# Minibinder design against the pentacotripeptide-repeat region of a PRORP domain-containing protein

The target was the pentacotripeptide-repeat region of a PRORP domain-containing protein from Mesangiospermae.

Target sequence: MVEKVVGLYSEHGKVEEMEELLSTVVESGQAVTVLSRVNSGIIRMYATLNRLDDVEYSVGRMLKQGLSFRCADDVEKVICCYFRVEAYDRLDLFLEHIKRSHKLTKSTYDSLVAGYGRAGLSQRLDTVIKDMELAGVR

Starting binder: MSTSEEEKEELEEEAERFLRVARKADSPEAEEAREDAEILLIIIRNPSGMSRDLVEELRKELPRLIRRLEESQ

Predicted complex (target, then binder):
């Protein structure tokens, strides 16, 4: 249910309502799982809106709370946002940062391969393929 | 823009009922339902109110979720 509410906020650009929800969840001392679900919703919202600066701020905020991405799909939504705004140097920094706390899944690597391939960024594509092999991801 | 007070009270009562039903079960589904109910109560009780679309979605879906959870018990 909560994810459906987040979807409605995202579809209608209800940014203030989402930020207010996060503030209330933090102040009320709700469970870590609740905080994690709301952070995930905010990050997805900003990514859908192509608001990369807000995505990066929200990811940083989540990590400072001691949380990590809930699933690979959230990471992939963020990566797609980087590709849509063609912010490849910032994507390099994002990937370097999240690898410290996350093991990237095969689906995440496939998204990077597809995106770099479509963008014609052969050097970055080669780097990703090499990283997949070193990580033991097929 | 504004939710009628009657609609807000109605949704709050349904969300509290959802929470009560979720507390009776031990399943992973009931645990998620309890979390959902807690978050929905925060949203419903927010002084800023709810959009018309959100009110209509909650009025439609919340009774369905309660029945589904009750039937799973």
């Amino acid at each position: 249910m909560v994810e459906k509410v987040v979807g409605l906020y995202s579809e209608h650009g209800k940014v203030e309502e989402m930020e207010e929800l996060l503030s209330t969840v933090v102040e009320s001392g709700q469970a870590v799982t609740v905080l994690s679900r709301v952070n995930s919703g905010i990050i997805r919202m900003y990514a859908t809106l192509n608001r990369l600066d807000d995505v990066e701020y929200s990811v940083g905020r989540m990590l400072k709370q001691g949380l990590s991405f809930r699933c690979a799909d959230d990471v992939e939504k963020v990566i797609c946002c980087y590709f849509r705004v063609e912010a490849y140097d910032r994507l390099d920094l994002f990937l370097e940062h999240i690898k410290r706390s996350h093991k990237l899944t095969k689906s995440t690597y496939d998204s990077l391969v597809a995106g770099y391939g479509r963008a014609g960024l052969s050097q970055r594509l080669d780097t990703v393929i090499k990283d997949m092999e070193l990580a033991g991801v097929r | 823009m504004s939710t009628s007070e009657e609609e807000k009270e109605e949704l709050e009562e349904e969300a509290e009922r959802f929470l009560r039903v979720a507390r009776k079960a031990d399943s992973p589904e009931a645990e998620e339902a309890r979390e959902d109910a807690e978050i929905l109560l925060i949203i419903i009780r927010n002084p800023s109110g709810m959009s018309r679309d959100l009110v209509e979605e909650l009025r439609k879906e919340l009774p369905r979720l309660i029945r589904r959870l009750e039937e799973s018990q």

All structures and changes in binding described here were predicted by computation, not measured.

## Binder helix 2

The first trial changed binder aspartate 36 to tyrosine, leucine 40 to tyrosine and isoleucine 42 to histidine. It ranked far lower than the starting design and was discarded. Asp36 had formed a salt bridge with target Arg37, Leu40 had rested on target Met1, and Ile42 had met target Leu21, Thr24 and Gln30. The variant could not be placed reliably on the target, so its contacts were unknown and no single change could be blamed.

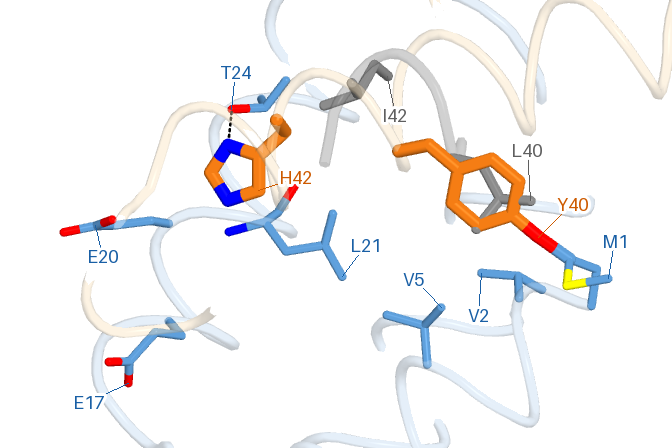
Isoleucine 42 to histidine and leucine 40 to tyrosine, with old side chains in gray, new ones in orange, and target residues including Met1, Leu21 and Thr24 in blue. Here and below, any dashes link polar atoms that lie close in one sampled model; the text goes by what most predictions agree on, which may be fewer bonds.

Changing binder isoleucine 39 to phenylalanine made predicted binding stronger. Ile39 had touched target Val2 and Val34, and the ring kept these while reaching Val5, Leu21 and Val25. The larger side chain probably filled this hydrophobic patch more completely, outweighing a lost hydrogen bond from binder Asn46 to target Glu20. Phe39 was carried forward.

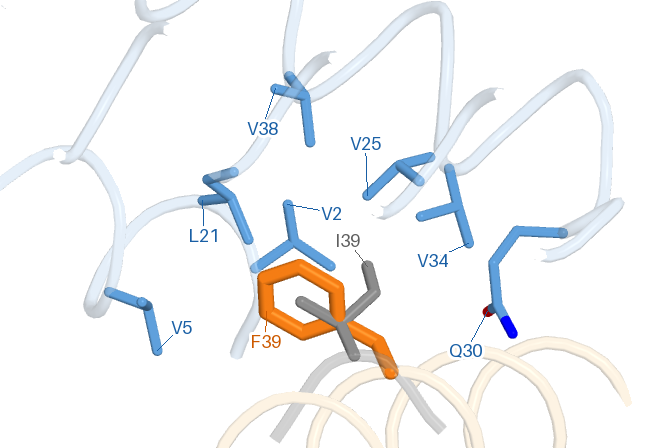
Isoleucine 39 to phenylalanine, among target Val2, Val5, Leu21, Val25 and Val34.

Next, binder isoleucine 42 was changed to leucine, and the design was predicted to bind more tightly. In the Phe39 design, Ile42 had contacted only target Gln30, whereas Leu42 also lay against Thr24, Val25 and Ser28. The backbone of binder Phe39 gained a hydrogen bond to target Gln30 as well. Leucine branches farther from the backbone than isoleucine, which may have let it spread across this surface. The change was kept.

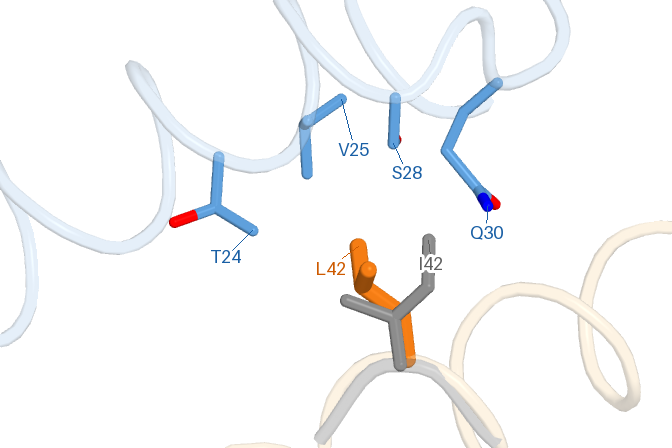
Isoleucine 42 to leucine, beside target Thr24, Val25, Ser28 and Gln30.

Binder leucine 40 to isoleucine ranked lower than the best design so far. Both side chains touched target Met1, but hydrogen bonds were lost between binder Asp36 and the Met1 backbone, and between the binder's Phe39 backbone and target Gln30. Branching close to the backbone may have shifted how the helix sat. Leu40 stayed.

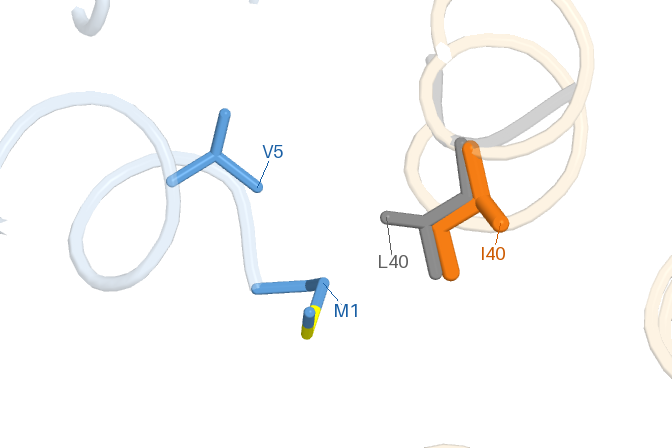
Leucine 40 to isoleucine, with target Met1 and Val5.

With binder phenylalanine 39 changed to isoleucine, predicted binding was much weaker. The side chain lost target Val5, Leu21 and Val25, holding only Val2 and Val34. New hydrogen bonds from the binder's loop to target Glu20 and Tyr9 did not compensate, which suggested that filling the hydrophobic patch mattered more. Phe39 was retained.

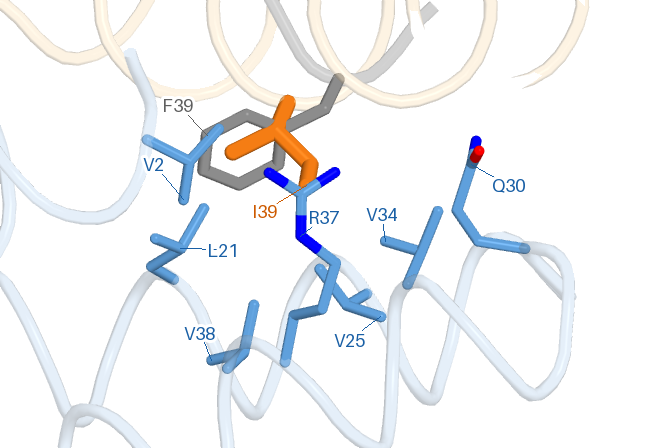
Phenylalanine 39 to isoleucine, with target Val2, Leu21, Val25 and Val34.

A trial of binder isoleucine 43 to valine ranked higher and became the best design so far. The smaller residue stayed on target Val5 and exchanged Leu21 for Tyr9. Binder Phe39 now reached target Val38, while binder Ser51 and Leu54 picked up target His12 and Tyr9, respectively. Removing a carbon may have let these neighbours settle closer, although the Phe39 backbone again lost its hydrogen bond to target Gln30.

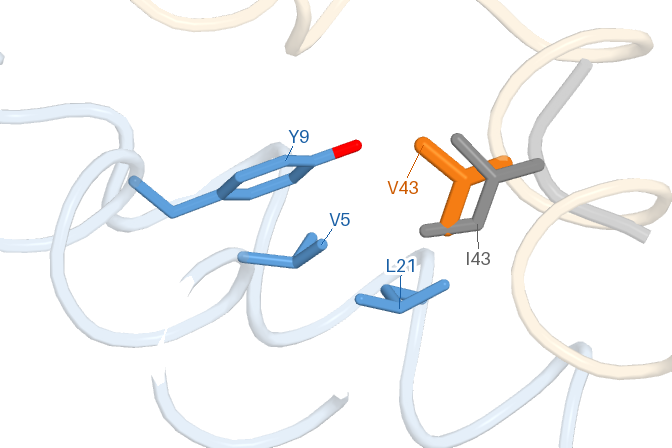
Isoleucine 43 to valine, near target Val5, Tyr9 and Leu21.

## The loop between helices 2 and 3 and its flanks

In the binder's loop, serine 51 to threonine was expected to hurt binding and was not kept. Either residue leaned on target His12, and the only contact lost was between binder Val43 and target Tyr9. The contacts gave no clear reason why the extra methyl group was unfavorable.

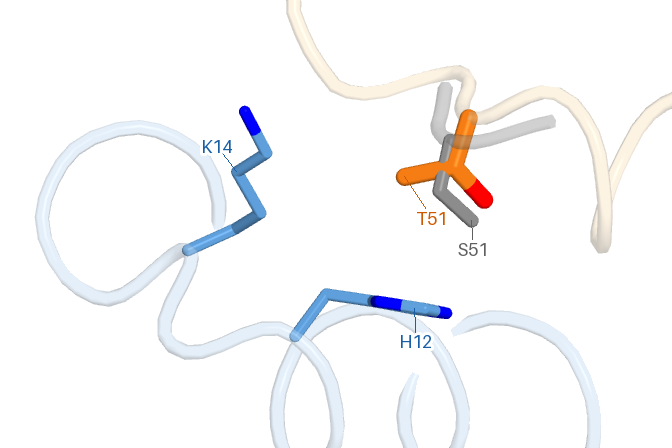
Serine 51 to threonine, beside target His12 and Lys14.

Another trial combined binder serine 2 to proline, proline 47 to alanine and serine 51 to threonine. It was predicted to bind worse and was dropped. Positions 2 and 47 had no lasting contact with the target before or after. Position 51 moved from target His12 to Lys14, and binder Val43 again lost target Tyr9. The outcome resembled that of Thr51 alone, though the other changes could have contributed.

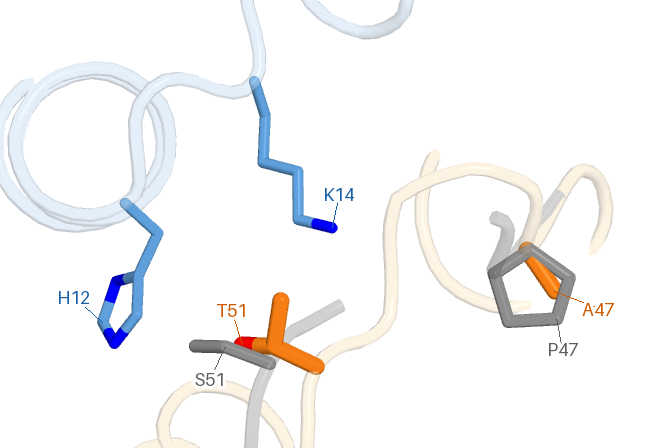
Serine 51 to threonine and proline 47 to alanine, with target His12 and Lys14.

Early in binder helix 3, aspartate 53 to glutamate left predicted binding about the same. The longer side chain kept the hydrogen bond to target His12 and rested on target Leu8, but brought its negative charge near target Glu11. The new packing and the repulsion may have cancelled. Asp53 remained.

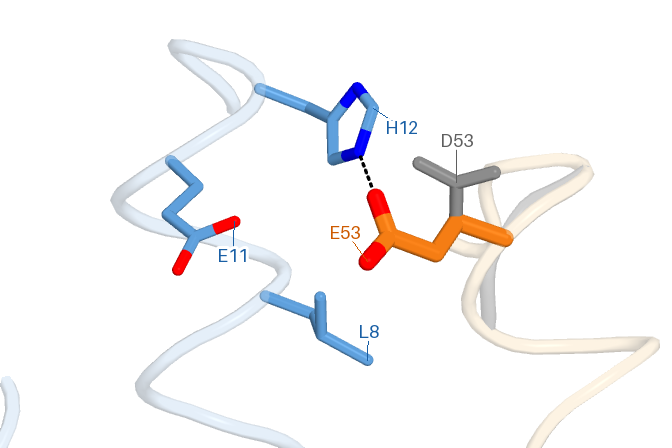
Aspartate 53 to glutamate, near target Leu8, Glu11 and His12.

Binder leucine 40 to glutamine, leucine 42 to isoleucine and glycine 49 to alanine together ranked far lower. Gln40 still touched target Met1, and the Ala49 backbone formed a hydrogen bond to target Tyr9. However, Ile42 gave up target Val25 and Ser28, and binder Phe39 lost target Val38. This agreed with the earlier preference for leucine at 42, without showing how much each change cost. None was kept.

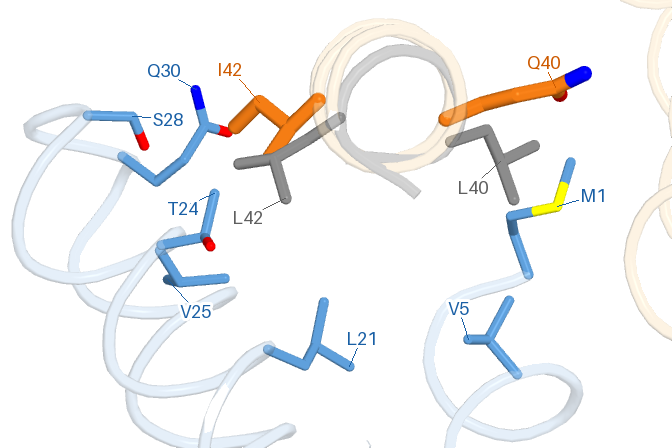
Leucine 42 to isoleucine and leucine 40 to glutamine, with target Met1, Thr24, Val25, Ser28 and Gln30.

## Binder helix 3

With binder glutamate 7 changed to methionine, leucine 54 to isoleucine and leucine 65 to lysine, the design was predicted to bind better. Leu54 had contacted target Val5, Leu8 and Tyr9, whereas Ile54 lay across Leu8, Tyr9, His12 and Lys14. Binder Leu58 moved onto target Val5 and Leu8, and binder Ser48 gained a hydrogen bond to target Glu20, while binder Asp53 lost its bond to target His12.

Position 7, in helix 1, made no stable target contact, and Lys65 rested on target Met1 as leucine had. Repacking around position 54 was a plausible explanation, but that change was never tested alone. Binder Val43 lost target Tyr9 here too, so that contact appeared dispensable. All three changes were carried forward.

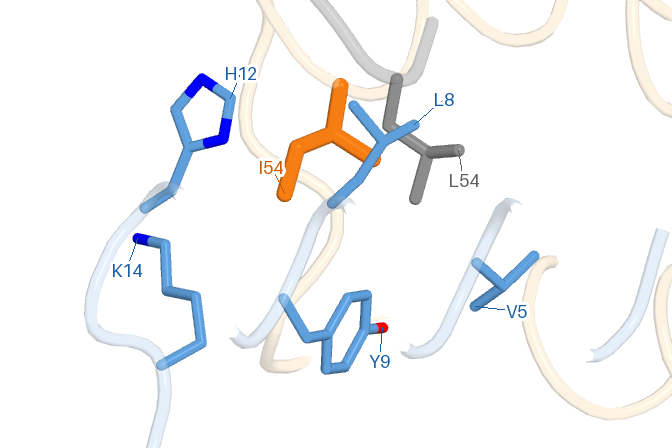
Leucine 54 to isoleucine, among target Val5, Leu8, Tyr9, His12 and Lys14.

Predicted binding was far weaker when binder leucine 58 was changed to lysine. Leu58 had covered target Val5 and Leu8, and the variant gave no dependable binding arrangement. A likely reason was the cost of taking a charged group out of water and setting it against nonpolar side chains. Leu58 stayed.

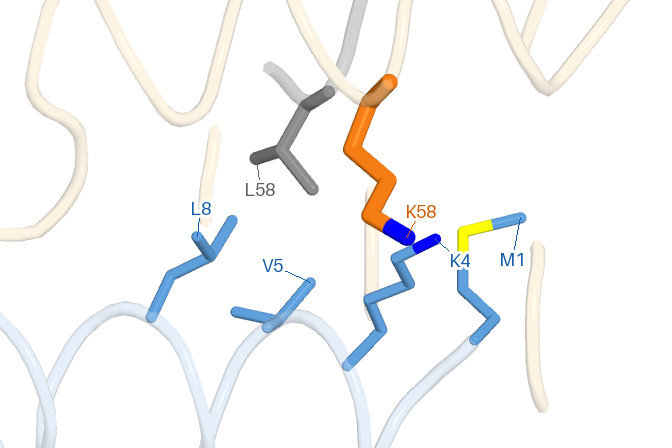
Leucine 58 to lysine, with target Met1, Lys4, Val5 and Leu8.

## The target-facing side of helix 2 and the adjoining loop

Binder glutamate 32 to arginine, phenylalanine 39 to methionine and leucine 42 to glutamine were together expected to hurt binding greatly. Glu32 had only grazed target Arg37, while Arg32 formed a salt bridge with target Glu3 but sat near Arg37's positive charge. Met39 lost target Leu21, Val25 and Val38, and Gln42 held only target Thr24. The thinner hydrophobic packing probably outweighed the salt bridge, and the set was discarded.

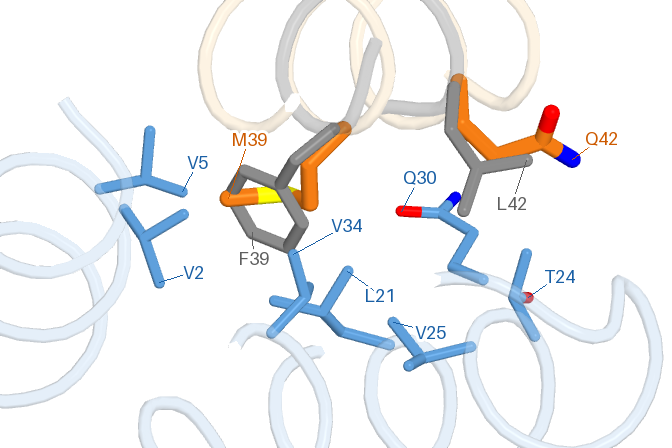
Phenylalanine 39 to methionine and leucine 42 to glutamine, with target Val2, Leu21, Thr24, Val25 and Val34.

Binder phenylalanine 39 to isoleucine was tried again, now on the design carrying Val43 and Ile54, and ranked far lower. Ile39 touched target Val2, Leu21 and Val34 but missed Val5, Val25 and Val38. Binder Leu42 also came away from target Val25 and Ser28, suggesting that the ring helped to position its neighbour. As before, extra hydrogen bonds from the loop did not make up the loss, and Phe39 stayed.

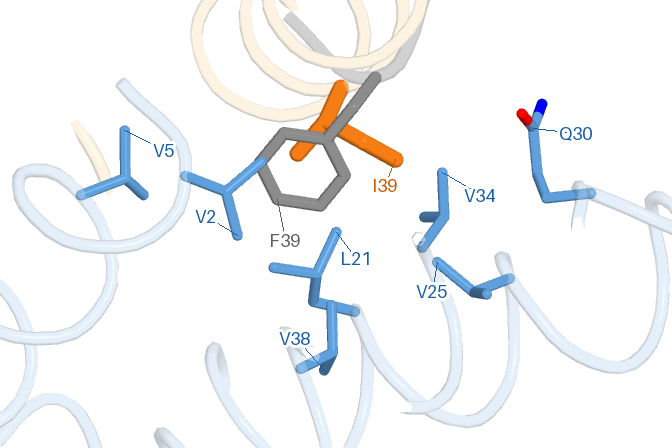
Phenylalanine 39 to isoleucine, among target Val2, Val5, Leu21, Val25, Val34 and Val38.

Changing binder leucine 42 to methionine made little difference to predicted binding. Met42 kept target Thr24, Val25 and Gln30 but not Ser28, and binder Val43 lost target Val5. A flexible nonpolar side chain that still reached Val25 seemed an adequate substitute. The best design so far kept Leu42.

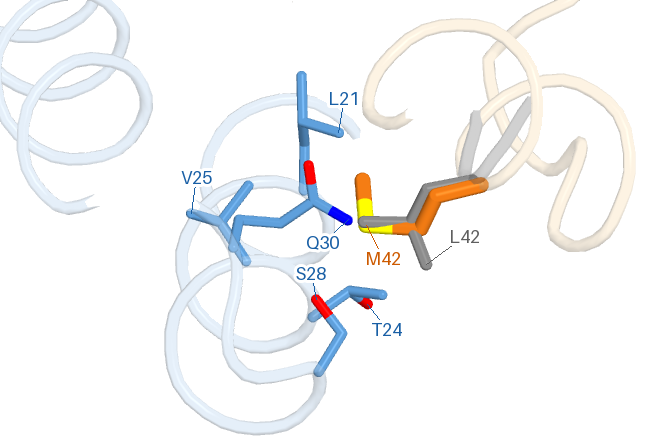
Leucine 42 to methionine, beside target Thr24, Val25, Ser28 and Gln30.

A design with binder phenylalanine 39 changed to methionine, leucine 42 to asparagine and serine 48 to lysine was predicted to bind much more weakly. Met39 gained target Gln30 but lost Leu21, Val25 and Val38, and the short, polar Asn42 touched only target Ser28. Lys48 replaced the serine's hydrogen bond to target Glu20 with a salt bridge. Added polar contacts again seemed a poor exchange for nonpolar packing, though the individual effects could not be separated. None of the changes was adopted.

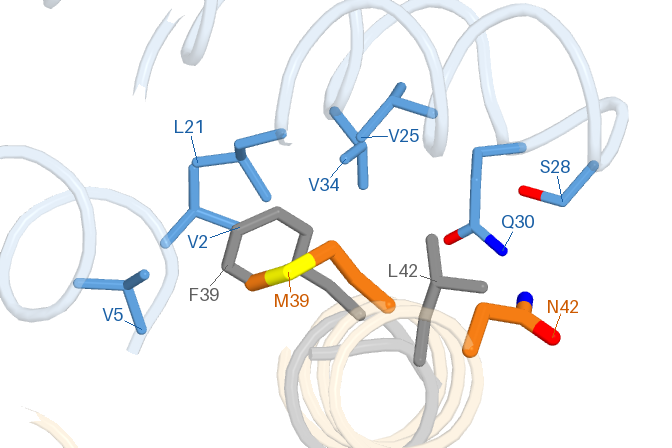
Phenylalanine 39 to methionine and leucine 42 to asparagine, with target Val2, Leu21, Val25, Ser28 and Gln30.

Binder glutamate 32 to leucine ranked about level with the best design so far. Both side chains merely brushed target Arg37, so this position probably lay too near the edge of the interface for the change to matter. Glu32 remained.

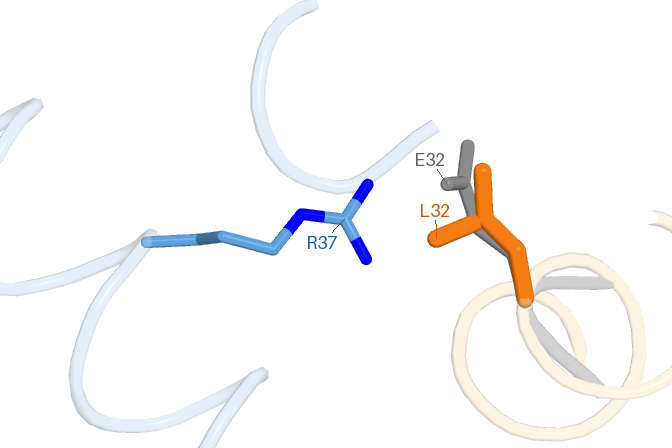
Glutamate 32 to leucine, near target Arg37.

## The whole interface

The best design overall carried glutamate 7 to methionine, isoleucine 39 to phenylalanine, isoleucine 42 to leucine, isoleucine 43 to valine, leucine 54 to isoleucine and leucine 65 to lysine. It ranked far higher than the starting design, and its interface was predicted with confidence.

Final binder: MSTSEEMKEELEEEAERFLRVARKADSPEAEEAREDAEFLLLVIRNPSGMSRDIVEELRKELPRKIRRLEESQ

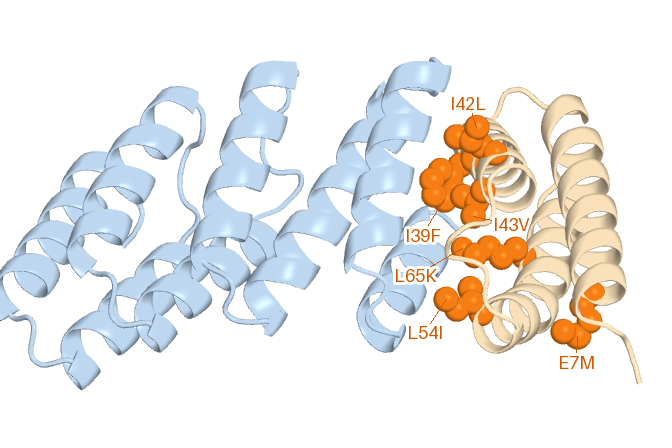
The final complex, with the target in pale blue, the binder in pale orange, and side chains that differ from the start as orange spheres.

The predictions favored a well-fitted hydrophobic core centred on binder position 39, where phenylalanine spanned target Val2, Val5, Leu21, Val25, Val34 and Val38. Beside it, they favored leucine or methionine at 42, reaching target Val25, along with valine over isoleucine at 43 and leucine over isoleucine at 40. On helix 3, they favored a nonpolar Leu58 against target Val5 and Leu8. Binder Ile54 extended this packing toward target Tyr9 and His12, though its support came only from a combined trial.

Polar contacts bordered the core, linking binder Glu35 to target Thr33, binder Asp36 to target Met1 and Arg37, and binder Ser48 to target Glu20. Leucine at binder position 32 and glutamate at 53 were tolerated without predicted gain.

The predictions argued most clearly against isoleucine at 39 and lysine at 58, and less strongly against threonine at 51. Combinations with methionine at 39 or a polar residue at 42 also ranked far lower. No added hydrogen bond or salt bridge rescued a design that had given up the ring at position 39.